Biochemist: The target is the cysteine-rich VLP domain-containing protein from an Oscillospiraceae bacterium.

Target sequence: MIRLTSGQTVRVRRMVRKLCANCDEDRNCLLLENGETQRCVQLISRYGVYCKYFLEAVLPVDRELFAQIMEHNI

Starting binder sequence: GLKKLLEEVLKIASKVMEKAKGSPEIEKIASLIYENTLKLAKKIMNISDDEKSRKKIEKKIEKILKKNKKAFKILEKILSN

Here is the predicted structure of the unmutated complex.
Amino acid sequence: MIRLTSGQTVRVRRMVRKLCANCDEDRNCLLLENGETQRCVQLISRYGVYCKYFLEAVLPVDRELFAQIMEHNI
Amino acid sequence: GLKKLLEEVLKIASKVMEKAKGSPEIEKIASLIYENTLKLAKKIMNISDDEKSRKKIEKKIEKILKKNKKAFKILEKILSN
Repeated sequence: MIRLTSGQTVRVRRMVRKLCANCDEDRNCLLLENGETQRCVQLISRYGVYCKYFLEAVLPVDRELFAQIMEHNI
Repeated sequence: GLKKLLEEVLKIASKVMEKAKGSPEIEKIASLIYENTLKLAKKIMNISDDEKSRKKIEKKIEKILKKNKKAFKILEKILSN
């Protein structure tokens, strides 16, 4: 499980809003197949990375933050 | 419009993916974003059938395409340095 500090949680949430193309203006995820009203897991969760697309396609765009998070996780 | 923005995003995506051929980690990131952009393009092609909500859908997709464009530009800068 990938864990975040509170500061990293703030930065991750900001990255979702700015860079995750699957997150709409209402903070819902467009990748979900039924697509209805389900909130982005990264915006409602604290202290963790739970979304695979975010982990693989969005977070690594910020090389410094990605390295910090991965350095202190398994 | 949306088609012009999509063309711009696909153009920078192709440029980034070409530059990333020597950087497997960056190439993987770029290909994932590229595949997501193609998924959005398919959704754009289906918008024309619903005039009543079309403007809201088009604005939503426009913002999504701008996010992908920003991500590709960041990757391009990383590859250029």

Structural biologist: All structures and binding outcomes here are computed predictions, not measurements.

Biochemist: The first trial is E25Y, in the binder's second helix. What happens?

Structural biologist: It is predicted to be very damaging. Binder E25 forms a salt bridge with target R63. Tyrosine instead lies against target P60, R63 and F66 and hydrogen-bonds to the P60 backbone, while binder I78 loses contact with target R63. The ring may be too bulky for this spot. The starting design remains the running best.

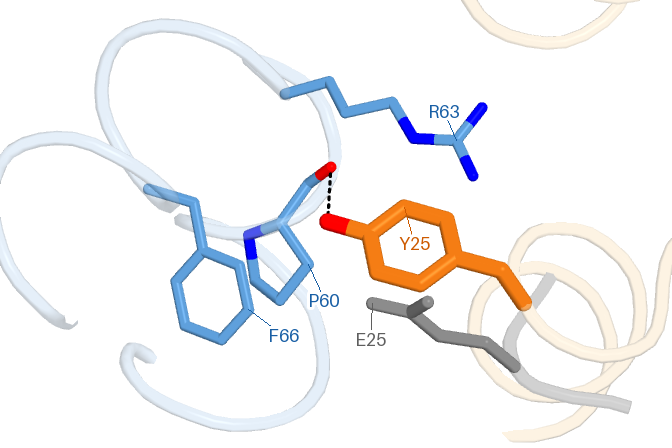
E25Y beside target P60, R63 and F66, with the old side chain gray, the new one orange and target residues blue. In every panel, a dashed line is a polar contact in that particular model; some don't hold up in repeat predictions, and the text doesn't count them.

Biochemist: What about K63R, in the binder's third helix?

Structural biologist: The modelled interface improves, making this the running best. Lysine forms a salt bridge with target E25; arginine rests against target D24 and E25 without one, and binder K39 loosens from target L31. A positive charge suits this acidic loop, but both residues have one, and the contacts don't explain the gain.

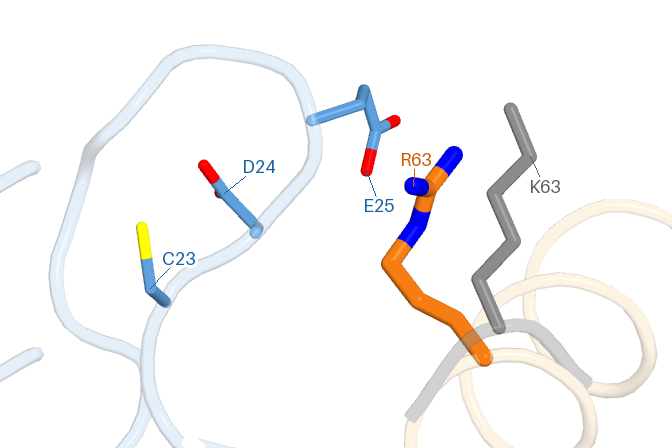
K63R with target C23, D24 and E25.

Biochemist: And L75Y, further along that helix?

Structural biologist: That is predicted to diminish binding sharply, so leucine stays. It sits against target V61. Tyrosine adds contact with target P60 and hydrogen bonds to the A57 and V61 backbones, but binder L32 loses target A57 and binder I74 loses target L19. The larger side chain probably disturbs the hydrophobic fit around it.

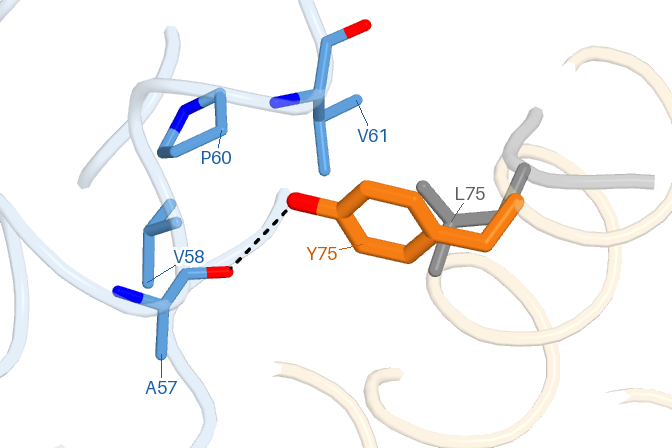
L75Y with target A57, V58, P60 and V61.

Biochemist: How does E25I/K39R fare, with both replacements in the second helix?

Structural biologist: The pair is inferior by the score and is dropped. Isoleucine gives up the salt bridge and only grazes target R63. At position 39, arginine is as marginal against target L31 as lysine. Binder R63 gains a hydrogen bond to the target C23 backbone, but neither replacement can be singled out for the decline.

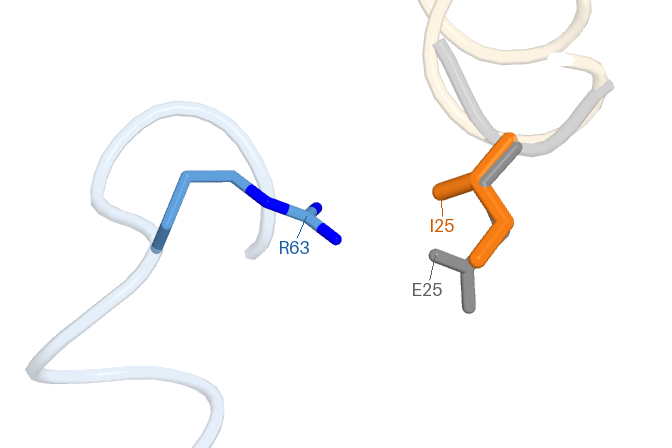
E25I with target R63.

Biochemist: What does K67M/A71K do in the third helix?

Structural biologist: It is computed to be highly unfavorable, and the binder can no longer be placed reliably. Binder K67 hydrogen-bonds to the backbones of target R17, C20 and C23 and lies along K18, L19 and A21. Its amino group suits the carbonyls exposed where a helix ends, and methionine cannot donate such bonds. A71 only brushes target L19 and V61, but a long, charged lysine could also fit poorly there. We keep neither.

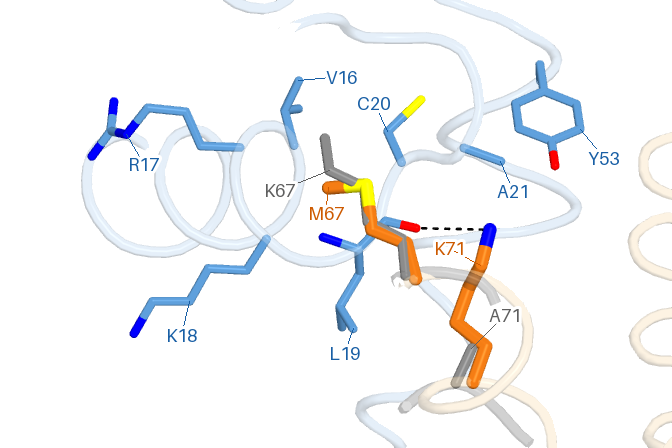
K67M/A71K with target V16, R17, K18, L19, C20, A21 and Y53.

Biochemist: And R63K/K67L?

Structural biologist: The modelled interface deteriorates severely, again with no dependable binding arrangement, so the running best stands. Reverting the arginine beside target D24 and E25 merely restores the starting lysine. That points to K67L as the main problem, plausibly because leucine, like methionine, cannot hydrogen-bond to the target backbone.

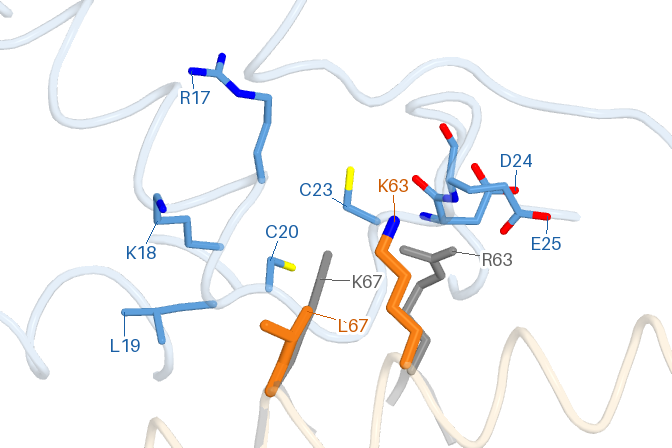
R63K/K67L laid onto the earlier design's pose, with target R17, K18, L19, C20, C23, D24 and E25.

Biochemist: What comes of L40M, in the second helix?

Structural biologist: It is predicted to be damaging and is set aside. Leucine contacts target A21, N22 and L30. Methionine keeps N22 and L30 and reaches L31, but leaves A21, while binder R63 gains a hydrogen bond to the target C23 backbone. The flexible chain may fill the space beside A21 less well.

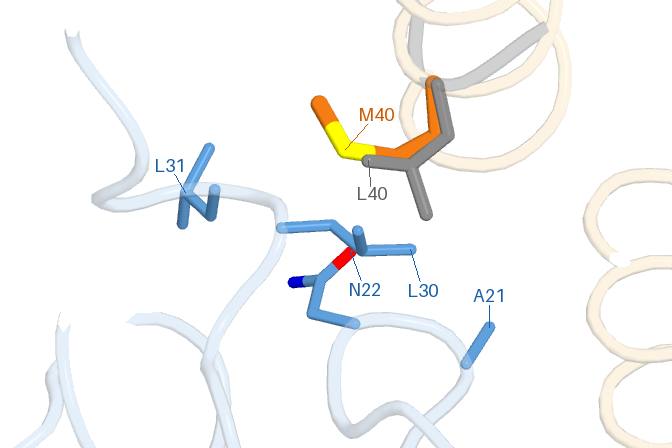
L40M with target A21, N22, L30 and L31.

Biochemist: How about E25S on the binder?

Structural biologist: It is predicted to be tolerated, without displacing the running best. Serine has only glancing contact with target R63, so the salt bridge appears dispensable. That suggests tyrosine's trouble here comes from its bulk rather than the missing charge.

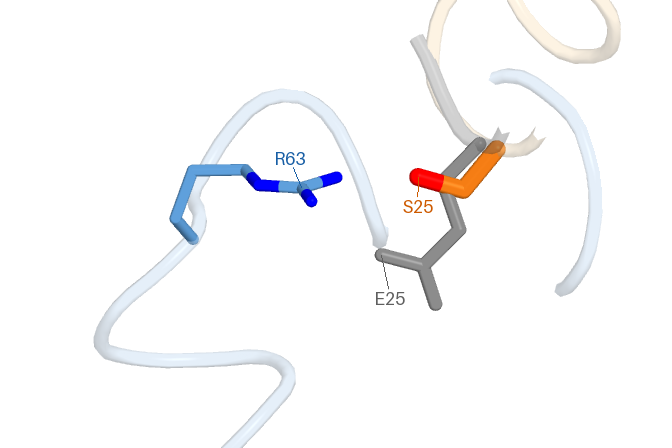
E25S with target R63.

Biochemist: And I44G, also in the second helix?

Structural biologist: The score is essentially unchanged, and we keep isoleucine. It just skims target L30, and glycine makes no lasting contact, so there seems little to lose. Binder R63 again picks up the hydrogen bond to target C23.

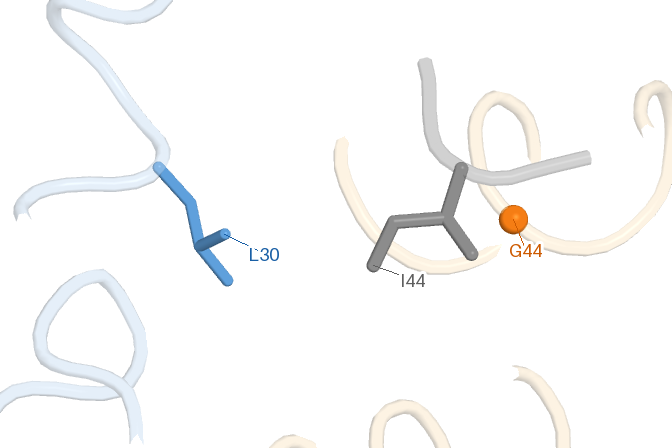
I44G with target L30.

Biochemist: What does R63I do on the binder?

Structural biologist: It is computed to be neutral, so arginine stays. Its contacts with target D24 and E25 shrink to a light touch of isoleucine on E25, while binder K39 regains target L31. A positive charge is apparently not required here.

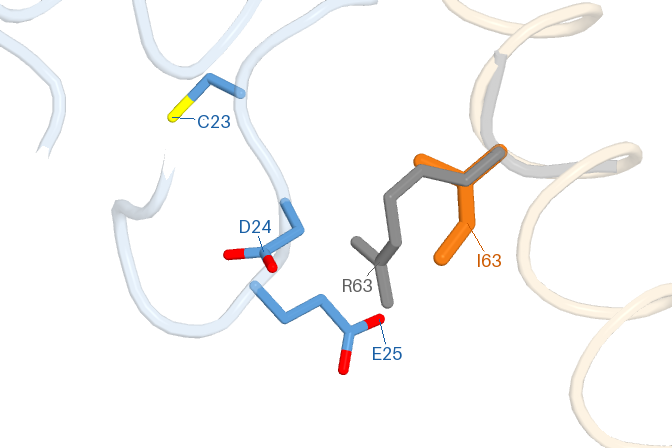
R63I with target C23, D24 and E25.

Biochemist: What is the prediction for N36W, in the second helix?

Structural biologist: It is predicted to diminish binding greatly and is discarded. Asparagine hydrogen-bonds to target N22 and Y53 and nestles against the Y53 ring. With tryptophan, the binder's position becomes uncertain. A large indole probably cannot fit where a small amide bridges polar groups.

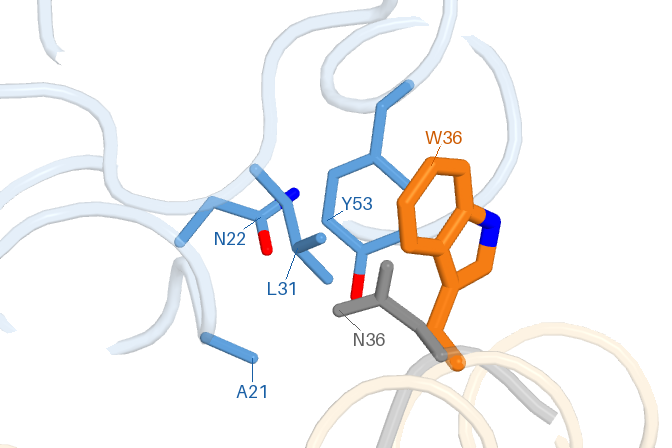
N36W with target A21, N22, L31 and Y53.

Biochemist: And K43M, along the same helix?

Structural biologist: That is far inferior by the score, so lysine remains. It hydrogen-bonds to the backbones of target L30, L31 and E33 and lies against E33. Methionine has a similar shape but no amino group, and yields no trustworthy model of the complex. This lysine likely anchors the target loop.

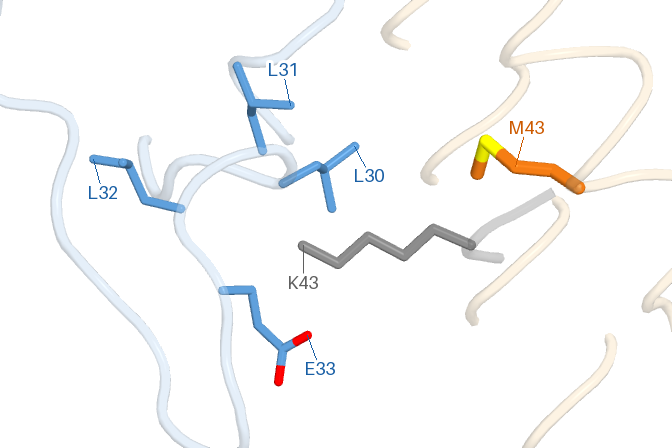
K43M laid onto the earlier design's pose, with target L30, L31, L32 and E33.

Biochemist: How does binder R63W turn out?

Structural biologist: The modelled interface deteriorates, and arginine is retained. Tryptophan trades the contacts with target D24 and E25 for a hydrogen bond to the C23 backbone. Since isoleucine is tolerated, the rigid bulk seems a likelier cause than the lost charge.

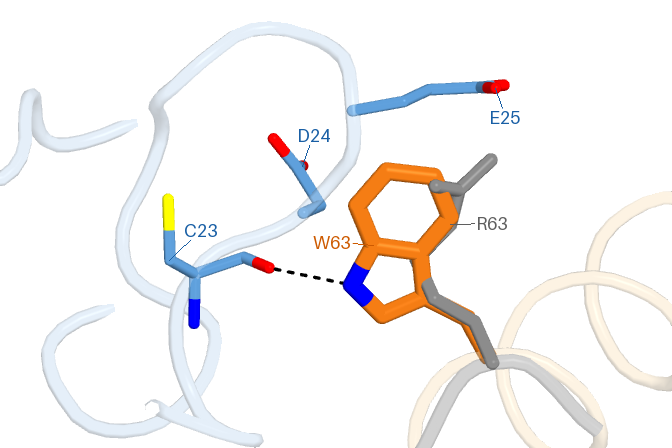
R63W with target C23, D24 and E25.

Biochemist: What about L40F/I64A, one replacement in each of those helices?

Structural biologist: Together they are predicted to boost binding, giving a new running best. Phenylalanine keeps target A21 and L30 and exchanges N22 for L31. Alanine keeps isoleucine's contact with A21 but leaves L30. Binder K60 now reaches target L30 and forms a salt bridge with D26, although binder N36 loses its hydrogen bond to target Y53. Shrinking one side chain may make room for the other's ring, but the credit belongs to the pair.

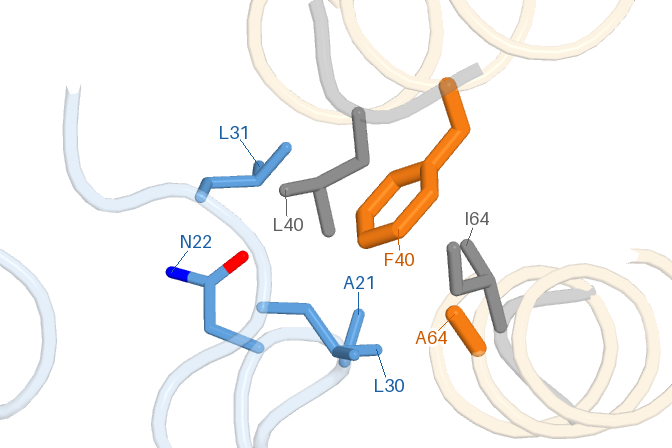
L40F/I64A with target A21, N22, L30 and L31.

Biochemist: And K69M, in the third helix?

Structural biologist: The modelled interface is about as good as before, and the running best is unchanged. Neither side chain makes sustained contact with the target, which probably explains it. Binder I26 gains contact with target R63, to no evident benefit.

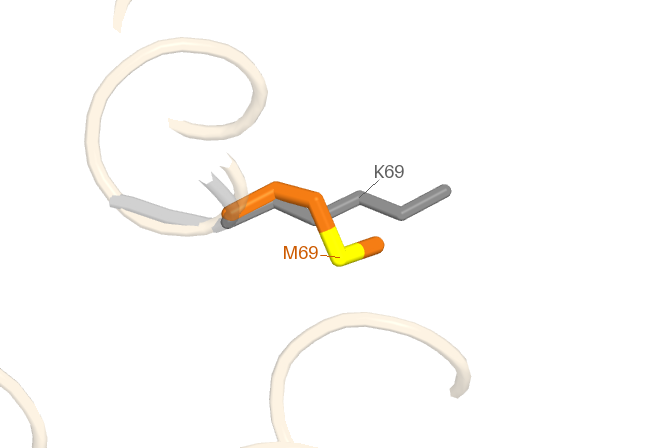
K69M, with no target residue near enough to be drawn.

Biochemist: What happens with R63K/A64I on the binder?

Structural biologist: It is computed to be strongly unfavorable and is not kept. In this running best, binder R63 forms a salt bridge with target E25, and lysine preserves it. Isoleucine adds target L30 to alanine's contact with A21, but binder F40 loses A21, and binder K60 loses target D26 and L30. This suggests that F40 and I64 compete for space, though R63K may contribute too.

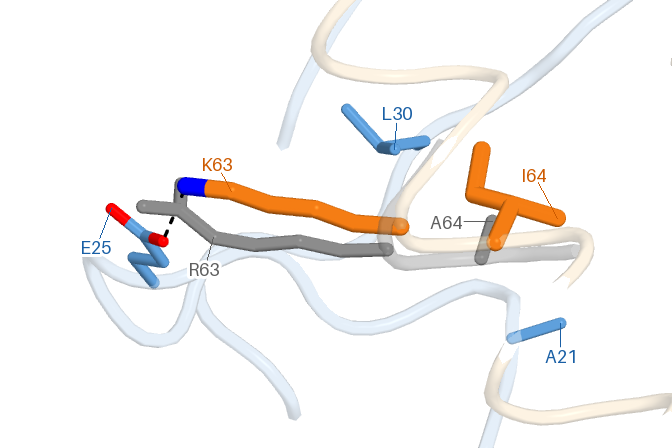
R63K/A64I with target A21, E25 and L30.

Biochemist: Which design is best overall?

Structural biologist: The one carrying L40F/K63R/I64A. It is far superior to the start by the score, and its interface is predicted with confidence.

Final binder sequence: GLKKLLEEVLKIASKVMEKAKGSPEIEKIASLIYENTLKFAKKIMNISDDEKSRKKIEKKIERALKKNKKAFKILEKILSN

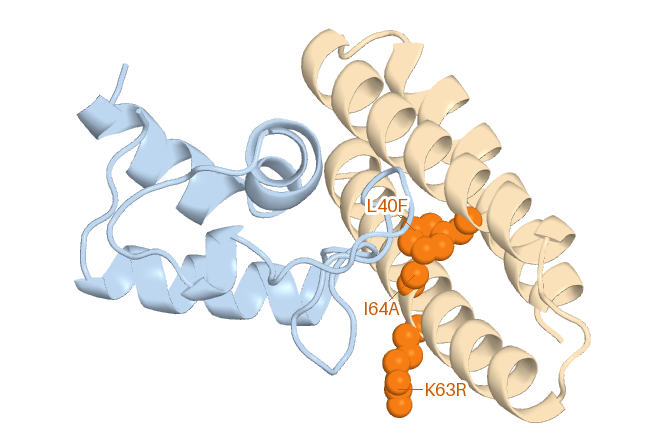
The whole final complex, with the target pale blue, the binder pale orange and side chains that differ from the start as orange spheres.

Biochemist: So what does this target want from a binder?

Structural biologist: The predictions favor polar anchors: binder K67 donating hydrogen bonds to the backbones of target R17, C20 and C23, and a compact N36 beside target N22 and Y53. They also favor lysine at 43, though in the final model it simply rests against target L31.

On the hydrophobic patch of target A21, L30 and L31, they favor F40 paired with a small A64. Binder I29, L32, I74 and L75 supply aliphatic contacts around target A57, P60, V61 and L19, though of these only L75 is tested. Binder K60 and R63 face the acidic target loop from D24 to D26, with isoleucine also tolerated at 63. Binder positions 25, 44 and 69 allow some latitude.

The predictions argue against large aromatics at binder positions 25, 36, 63 and 75, nonpolar replacements for K43 or K67, methionine at 40, and probably a bulky residue at 64 beside F40. Extra contacts or hydrogen bonds are not expected to help when they displace neighbors that already fit.